Q: What are the target and the starting design?

A: The target is the insertion element IS150 protein InsJ-like helix-turn-helix domain-containing protein from Paenibacillus, possibly just one domain of it: MTRFSTNEKIQAVMRYKKGSDSLKTIAKSIGVHHSVFSNWISQYEHHGEEAFKKGYTSYPAQIKLDVLNYMNEFGTSARETAAIFNIASHSTILSWQRSLELHGIDALRP

The starting design is a 69-residue minibinder: SRAEEIEEMIQKYRQIYNVAYIELIKLNRELRHGHGHGSAEIRAERAILRAKLRALETIIFALWELQEQ

Co-folded model of the target and the binder:
């Protein structure tokens, strides 16, 4: 189960779309990394409210790199990093790292 | 054409990025196998390399976005 309900995600996205608060301010206020919140905005714009139901987990290359960069910069484990970014499995992060190492940045594109 | 120019720029920056990333891996291995001596200098080099990689990411993402238009 995700840490945030569908309604909580939608409300956060609508708060951003109203233009009164910055992306980073909203993300901080609700306790999510700004890269993850940015992804929610993109998901909503492409798929509407359905993006937040049934565990939709498609990640753009930008999110994958933000996660890997965080892990490298702060020295967190893949498990710690997955918890921080609300990613269901640390093995997903390890697979991104391996893909980047073996095949370069294009391998992270969806 | 504009599309061909964007693709050429992407290929250029992608190559620079991929080479720099392999250097980051090498620095990380040096830190793993080092015994503490010289590690501060290696970490400083790593920080500079991380900054370079982040700048290249920004450029590549902007080019990918232009390519989608």
């Amino acid at each position: 189960m995700t840490r945030f309900s569908t309604n909580e995600k939608i409300q956060a996205v609508m708060r951003y779309k109203k233009g009164s608060d910055s992306l980073k301010t909203i993300a901080k206020s609700i306790g999510v990394h700004h890269s993850v919140f940015s992804n929610w905005i993109s998901q909503y714009e492409h798929h509407g409210e359905e993006a937040f139901k049934k565990g939709y987990t498609s990640y753009p290359a930008q999110i994958k790199l933000d996660v890997l960069n965080y892990m490298n910069e702060f020295g967190t484990s893949a498990r710690e990093t997955a918890a921080i970014f609300n990613i269901a499995s640390h093995s997903t992060i390890l697979s991104w790292q391996r893909s980047l190492e073996l095949h370069g940045i294009d391998a992270l594109r969806p | 054409s504009r599309a061909e120019e964007i693709e050429e720029m992407i290929q250029k920056y992608r190559q620079i990025y991929n080479v720099a990333y392999i250097e980051l891996i090498k620095l990380n291995r040096e830190l793993r196998h080092g015994h503490g001596h010289g590690s501060a200098e290696i970490r400083a080099e790593r920080a500079i390399l991380r900054a370079k990689l982040r700048a290249l990411e920004t450029i590549i993402f902007a080019l990918w976005e232009l390519q989608e238009q």

Q: How does it sit?

A: Two binder helices lie against the target. The first, including Arg14, Tyr17, Asn18 and Tyr21, meets the target between Leu100 and Asp106. The second, including Arg50, Glu57, Phe61 and Trp64, follows the target helix from Ala61 to Glu73 and also reaches Ile105 and Arg109. All structures and outcomes here are computed predictions, not measurements.

Q: The binder's Tyr17 rests against the target's Ile105. How does leucine in place of Tyr17 affect recognition?

A: Predicted recognition suffers badly, and the binder no longer has a reliable modelled placement. Leucine is hydrophobic but shorter, and may not cover Ile105 as the broad ring does. The starting sequence remains the working design.

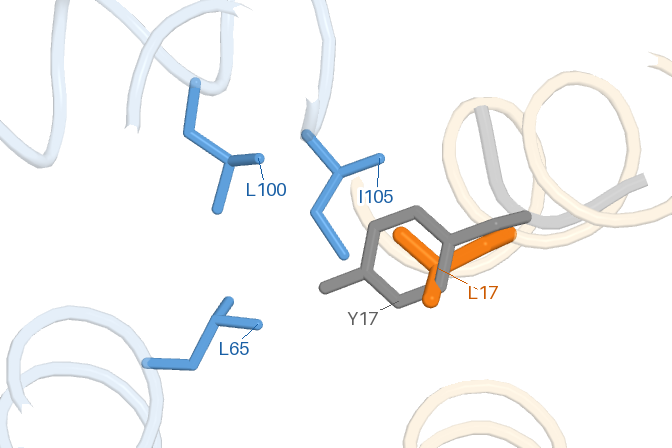
Leucine in place of Tyr17 near the target's Leu65, Leu100 and Ile105, with the old side chain gray, the new one orange and target residues blue. These views use one predicted model apiece and draw its polar contacts as dashes; the description keeps to bonds found in a majority of the models.

Q: The binder's Gln67 only grazes the target's Arg109. With arginine in place of Gln67, is the design at least as good as the working design?

A: No, it is predicted to fall short. The new arginine puts a positive charge beside Arg109, and the two probably repel. Gln67 stays.

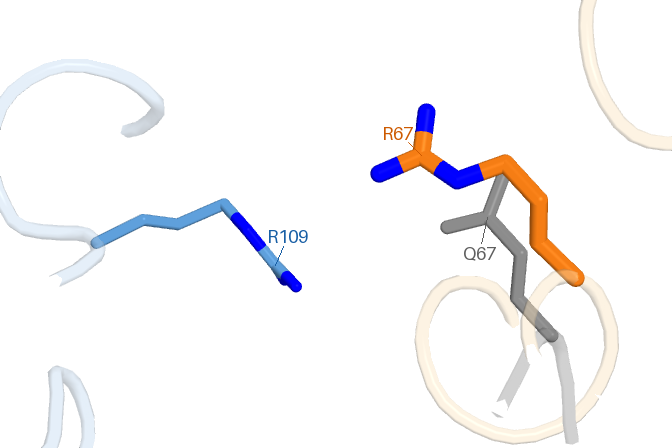
Arginine in place of Gln67, with the target's Arg109.

Q: The binder's Phe61 lies against the target's Ala61, Gln62 and Leu65. Is binding diminished with tyrosine in place of Phe61?

A: Yes, predicted binding is greatly diminished, and no dependable arrangement of the complex emerges. Tyrosine adds only a hydroxyl, which suggests that this patch lacks either room for it or a hydrogen-bonding partner. Phe61 stays.

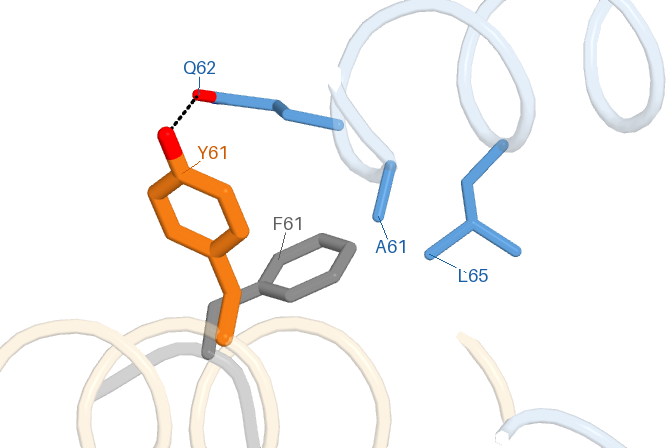
Tyrosine in place of Phe61, with the target's Ala61, Gln62 and Leu65.

Q: The binder's Asn28 just brushes the target's Asn72. Would isoleucine in place of Asn28 count as affinity maturation?

A: Yes, predicted affinity rises. Isoleucine settles against Asn72, so its branched, nonpolar side chain probably fits more snugly there. Even a polar target residue offers surface to pack against. Ile28 joins the working design.

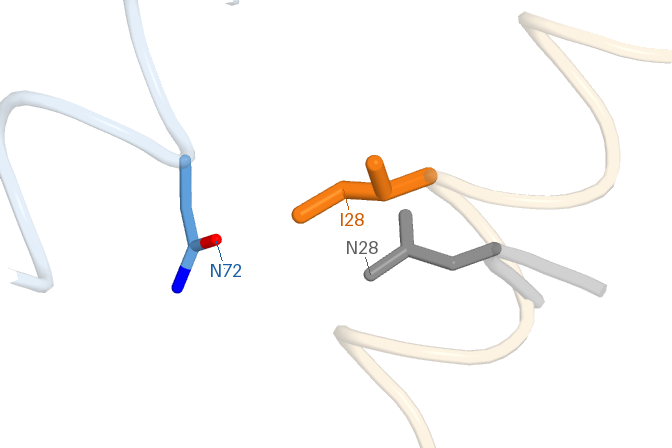
Isoleucine in place of Asn28, with the target's Asn72.

Q: The binder's Glu68 forms a salt bridge with the target's Arg109. With threonine in place of Glu68, would the binder hold on more firmly?

A: No, less firmly in the prediction. Threonine makes no lasting contact with the target, and the binder's Trp64 loses its contact with the target's Asp106. A short, neutral side chain presumably cannot replace the charge pairing. Glu68 stays.

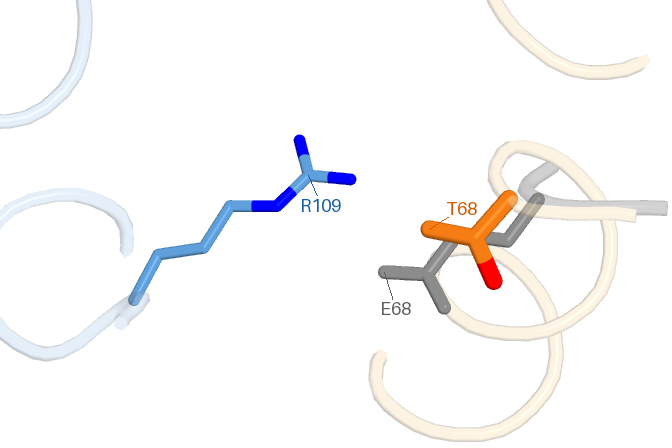
Threonine in place of Glu68, with the target's Arg109.

Q: The binder's Glu57 leans on the target's Leu65 and hydrogen-bonds to its Asn69. Does leucine in place of Glu57 make the binder less sticky?

A: Yes, it is predicted to be far less sticky, with no trustworthy placement on the target. Leucine might suit Leu65, but it cannot hydrogen-bond to Asn69, and that polar link may help position the helix. Glu57 stays.

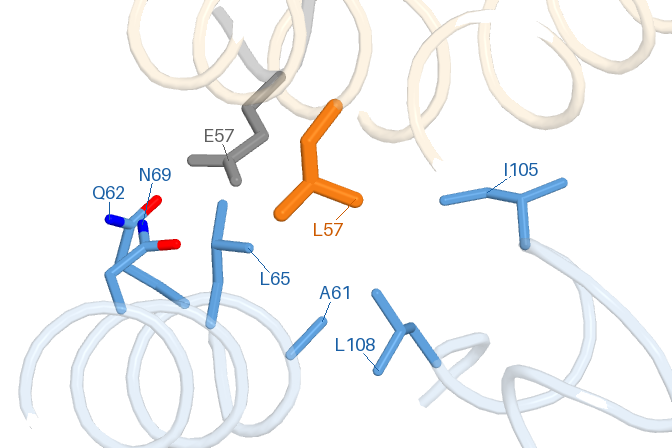
Leucine in place of Glu57, with target residues including Leu65, Asn69 and Ile105.

Q: The binder's Asn18 sits against the target's Gly104 and hydrogen-bonds to the backbone of its Ile105. What does alanine in place of Asn18 do to recognition?

A: Recognition is predicted to suffer. Alanine keeps neither contact, probably because its methyl group is too short and has no way to hydrogen-bond to the backbone. Asn18 stays.

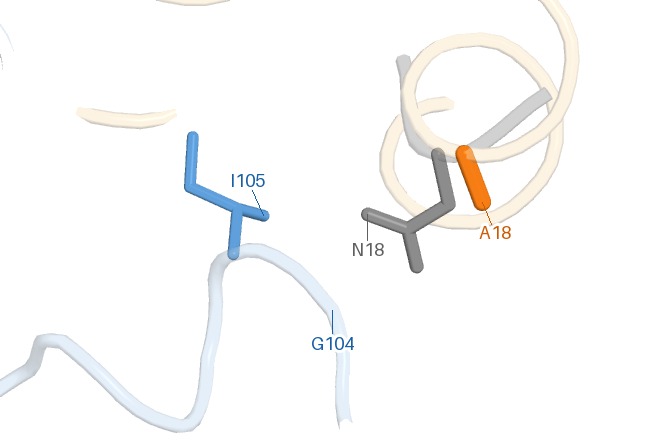
Alanine in place of Asn18, with the target's Gly104 and Ile105.

Q: Returning to the binder's salt bridge with the target's Arg109, does tyrosine in place of Glu68 match the working design?

A: No, the prediction puts it behind. Tyrosine does hydrogen-bond to Arg109, and the binder's Ile22 gains contact with the target's Glu101. Taken with the threonine result, this suggests that the negative charge matters and a neutral hydrogen bond is no substitute. Glu68 again stays.

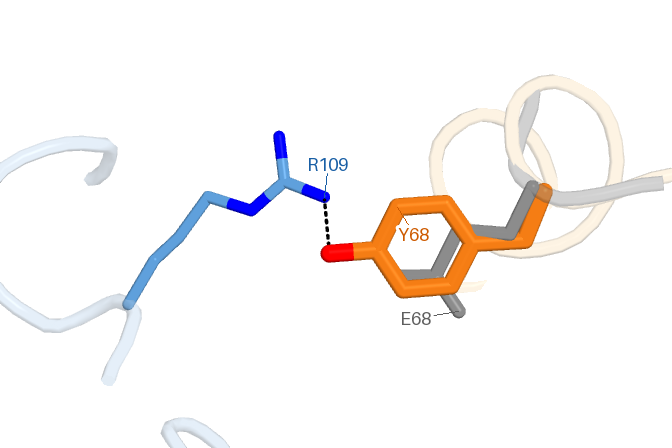
Tyrosine in place of Glu68, with the target's Arg109.

Q: The binder's Val19, in the first helix, has no regular contact with the target. Is binding weakened by proline in place of Val19?

A: No, predicted binding is about the same. Proline also stays clear of the target, while the binder's Ile22 picks up contact with the target's Glu101. Proline usually strains a helix, so this apparent tolerance deserves caution. The working design keeps Val19.

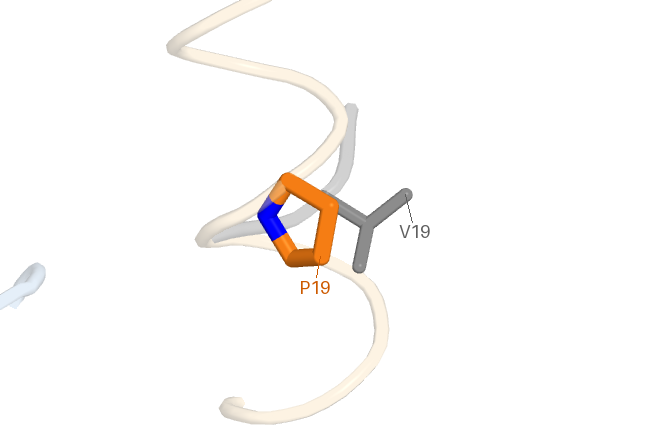
Proline in place of Val19, with no target residue close enough to be drawn.

Q: The binder's Arg32 lightly touches Gly75 in a target loop. Would methionine in place of Arg32 mature affinity?

A: No, it erodes predicted affinity. Methionine finds no stable contact. So light a touch hardly explains the loss, though arginine's reach and hydrogen-bonding tip may suit this edge of the site. Arg32 stays.

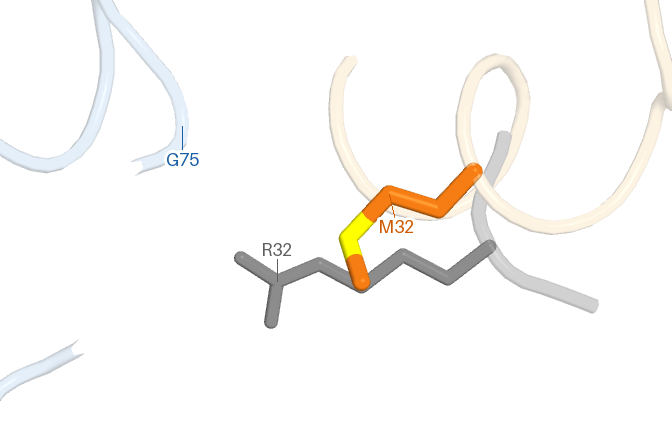
Methionine in place of Arg32, with the target's Gly75.

Q: The binder's Leu24 makes no consistent contact with the target. Would tyrosine in place of Leu24 give a firmer hold?

A: Yes, the modelled hold is firmer. Tyrosine lies against the target's Asn72 and hydrogen-bonds to its Glu73, although the binder's Arg14 loses contact with the target's Ile105. The ring probably spans a gap that leucine cannot, delivering a hydroxyl to the acidic side chain. Tyr24 joins Ile28 in the working design.

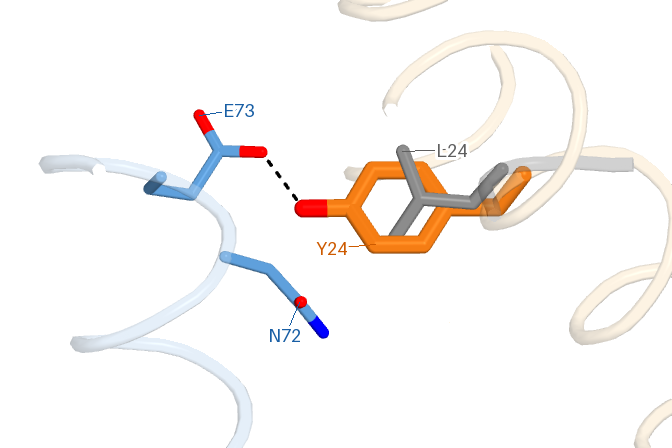
Tyrosine in place of Leu24, with the target's Asn72 and Glu73.

Q: The binder's Trp64 contacts the target's Ala61, Ile105, Asp106 and Arg109. Is the binder less sticky with leucine in place of Trp64?

A: Yes, much less sticky by prediction, and its position on the target becomes uncertain. Tryptophan's wide double ring bridges separate stretches of the target chain, and leucine is probably too small to do so. Trp64 stays.

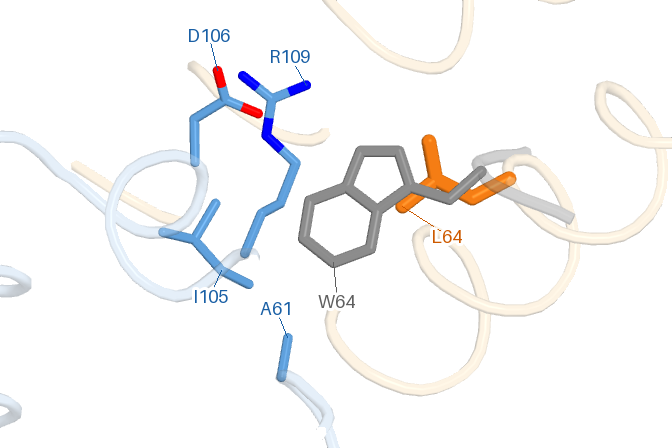
Leucine in place of Trp64, with the target's Ala61, Ile105, Asp106 and Arg109.

Q: The binder's Tyr24 now engages the target's Asn72 and Glu73. How does recognition change with lysine in place of Tyr24?

A: Predicted recognition declines. Lysine could in principle pair with Glu73, but it only skims the target's Asn69. With leucine also inferior here, the position seems to reward a rigid ring with a polar tip over charge or hydrophobicity alone. Tyr24 stays.

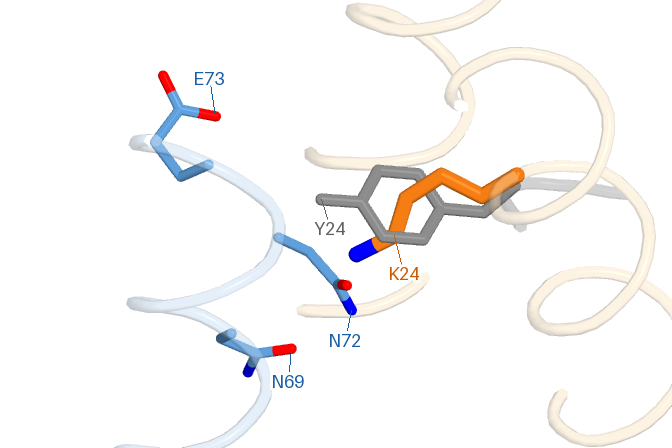
Lysine in place of Tyr24, with the target's Asn69, Asn72 and Glu73.

Q: The binder's Arg46 makes glancing contact with the target's Glu73. Does asparagine in place of Arg46 meet the working design's standard?

A: Yes, it roughly matches it in the prediction. Asparagine has no persistent target contact. Elsewhere, the binder's Arg32 gains a hydrogen bond to the backbone of the target's Asn72, and the binder's Arg54 meets and hydrogen-bonds to the target's Asn69. Arg46 may contribute little, or these gains may offset its loss. With no clear advantage, the edit is not carried forward.

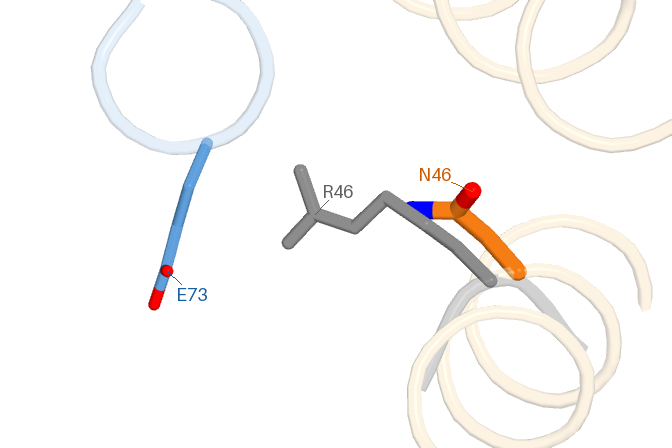
Asparagine in place of Arg46, with the target's Glu73.

Q: The binder's Arg14 presses against the target's Asp106 and forms a salt bridge with it. Is binding diminished with alanine in place of Arg14?

A: No, predicted binding is enhanced. Alanine only brushes the target's Ile105 and Asp106, but the binder's Gln11 now hydrogen-bonds to Asp106, and its Tyr21 to the target's Asn72. Removing the bulky arginine may let the first helix seat better, outweighing the lost salt bridge. Ala14 enters the working design.

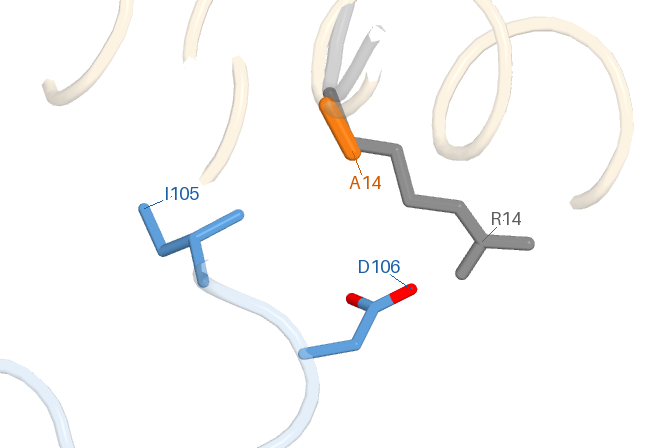
Alanine in place of Arg14, with the target's Ile105 and Asp106.

Q: The binder's Tyr17 still rests on the target's Ile105. Would aspartate in place of Tyr17 raise affinity?

A: No, predicted affinity falls. Aspartate still contacts Ile105, but the binder's Gln11 loses its hydrogen bond to the target's Asp106, and its Glu68 loses the salt bridge to the target's Arg109. Since leucine also does worse, the ring's size and shape may be what steadies this region. Tyr17 stays.

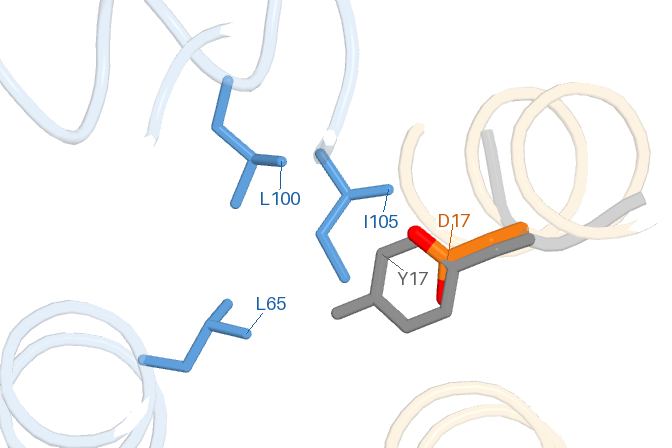
Aspartate in place of Tyr17, with the target's Leu65, Leu100 and Ile105.

Q: Which design is best overall?

A: The one with isoleucine in place of Asn28, tyrosine in place of Leu24 and alanine in place of Arg14. It is predicted to bind far better than the starting design, with a confidently modelled interface: SRAEEIEEMIQKYAQIYNVAYIEYIKLIRELRHGHGHGSAEIRAERAILRAKLRALETIIFALWELQEQ

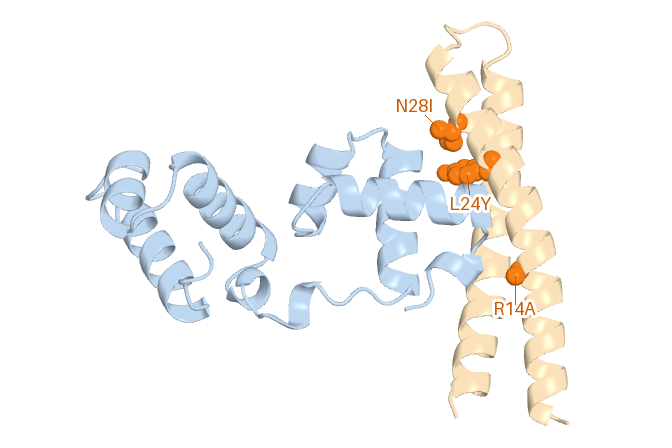
The whole final complex, with the target pale blue, the binder pale orange and the side chains that differ from the start as orange spheres.

Q: What does this target want from a binder?

A: The predictions favor an aromatic core, with the binder's Tyr17 on the target's Ile105, Phe61 on its Gln62 and Leu65, and Trp64 across its Ala61, Ile105 and Arg109.

Around that core they favor well-matched polar groups. The binder's Glu57 hydrogen-bonds to the target's Asn69, Asn18 to the backbone of its Ile105, and Tyr24 to its Glu73. The target's Arg109 suits a negative charge at binder position 68 and neutral glutamine at 67.

At the edges, they favor small alanine at binder position 14, arginine at 32 and isoleucine at 28, although the isoleucine's contact with the target's Asn72 is not evident in the final model. Binder positions 19 and 46 tolerate the edits tried.

They disfavor shrinking the rings at binder positions 17 and 64, adding a hydroxyl at 61, removing hydrogen-bonding groups at 18 and 57, using lysine at 24, neutralising 68, and placing positive charge beside the target's Arg109.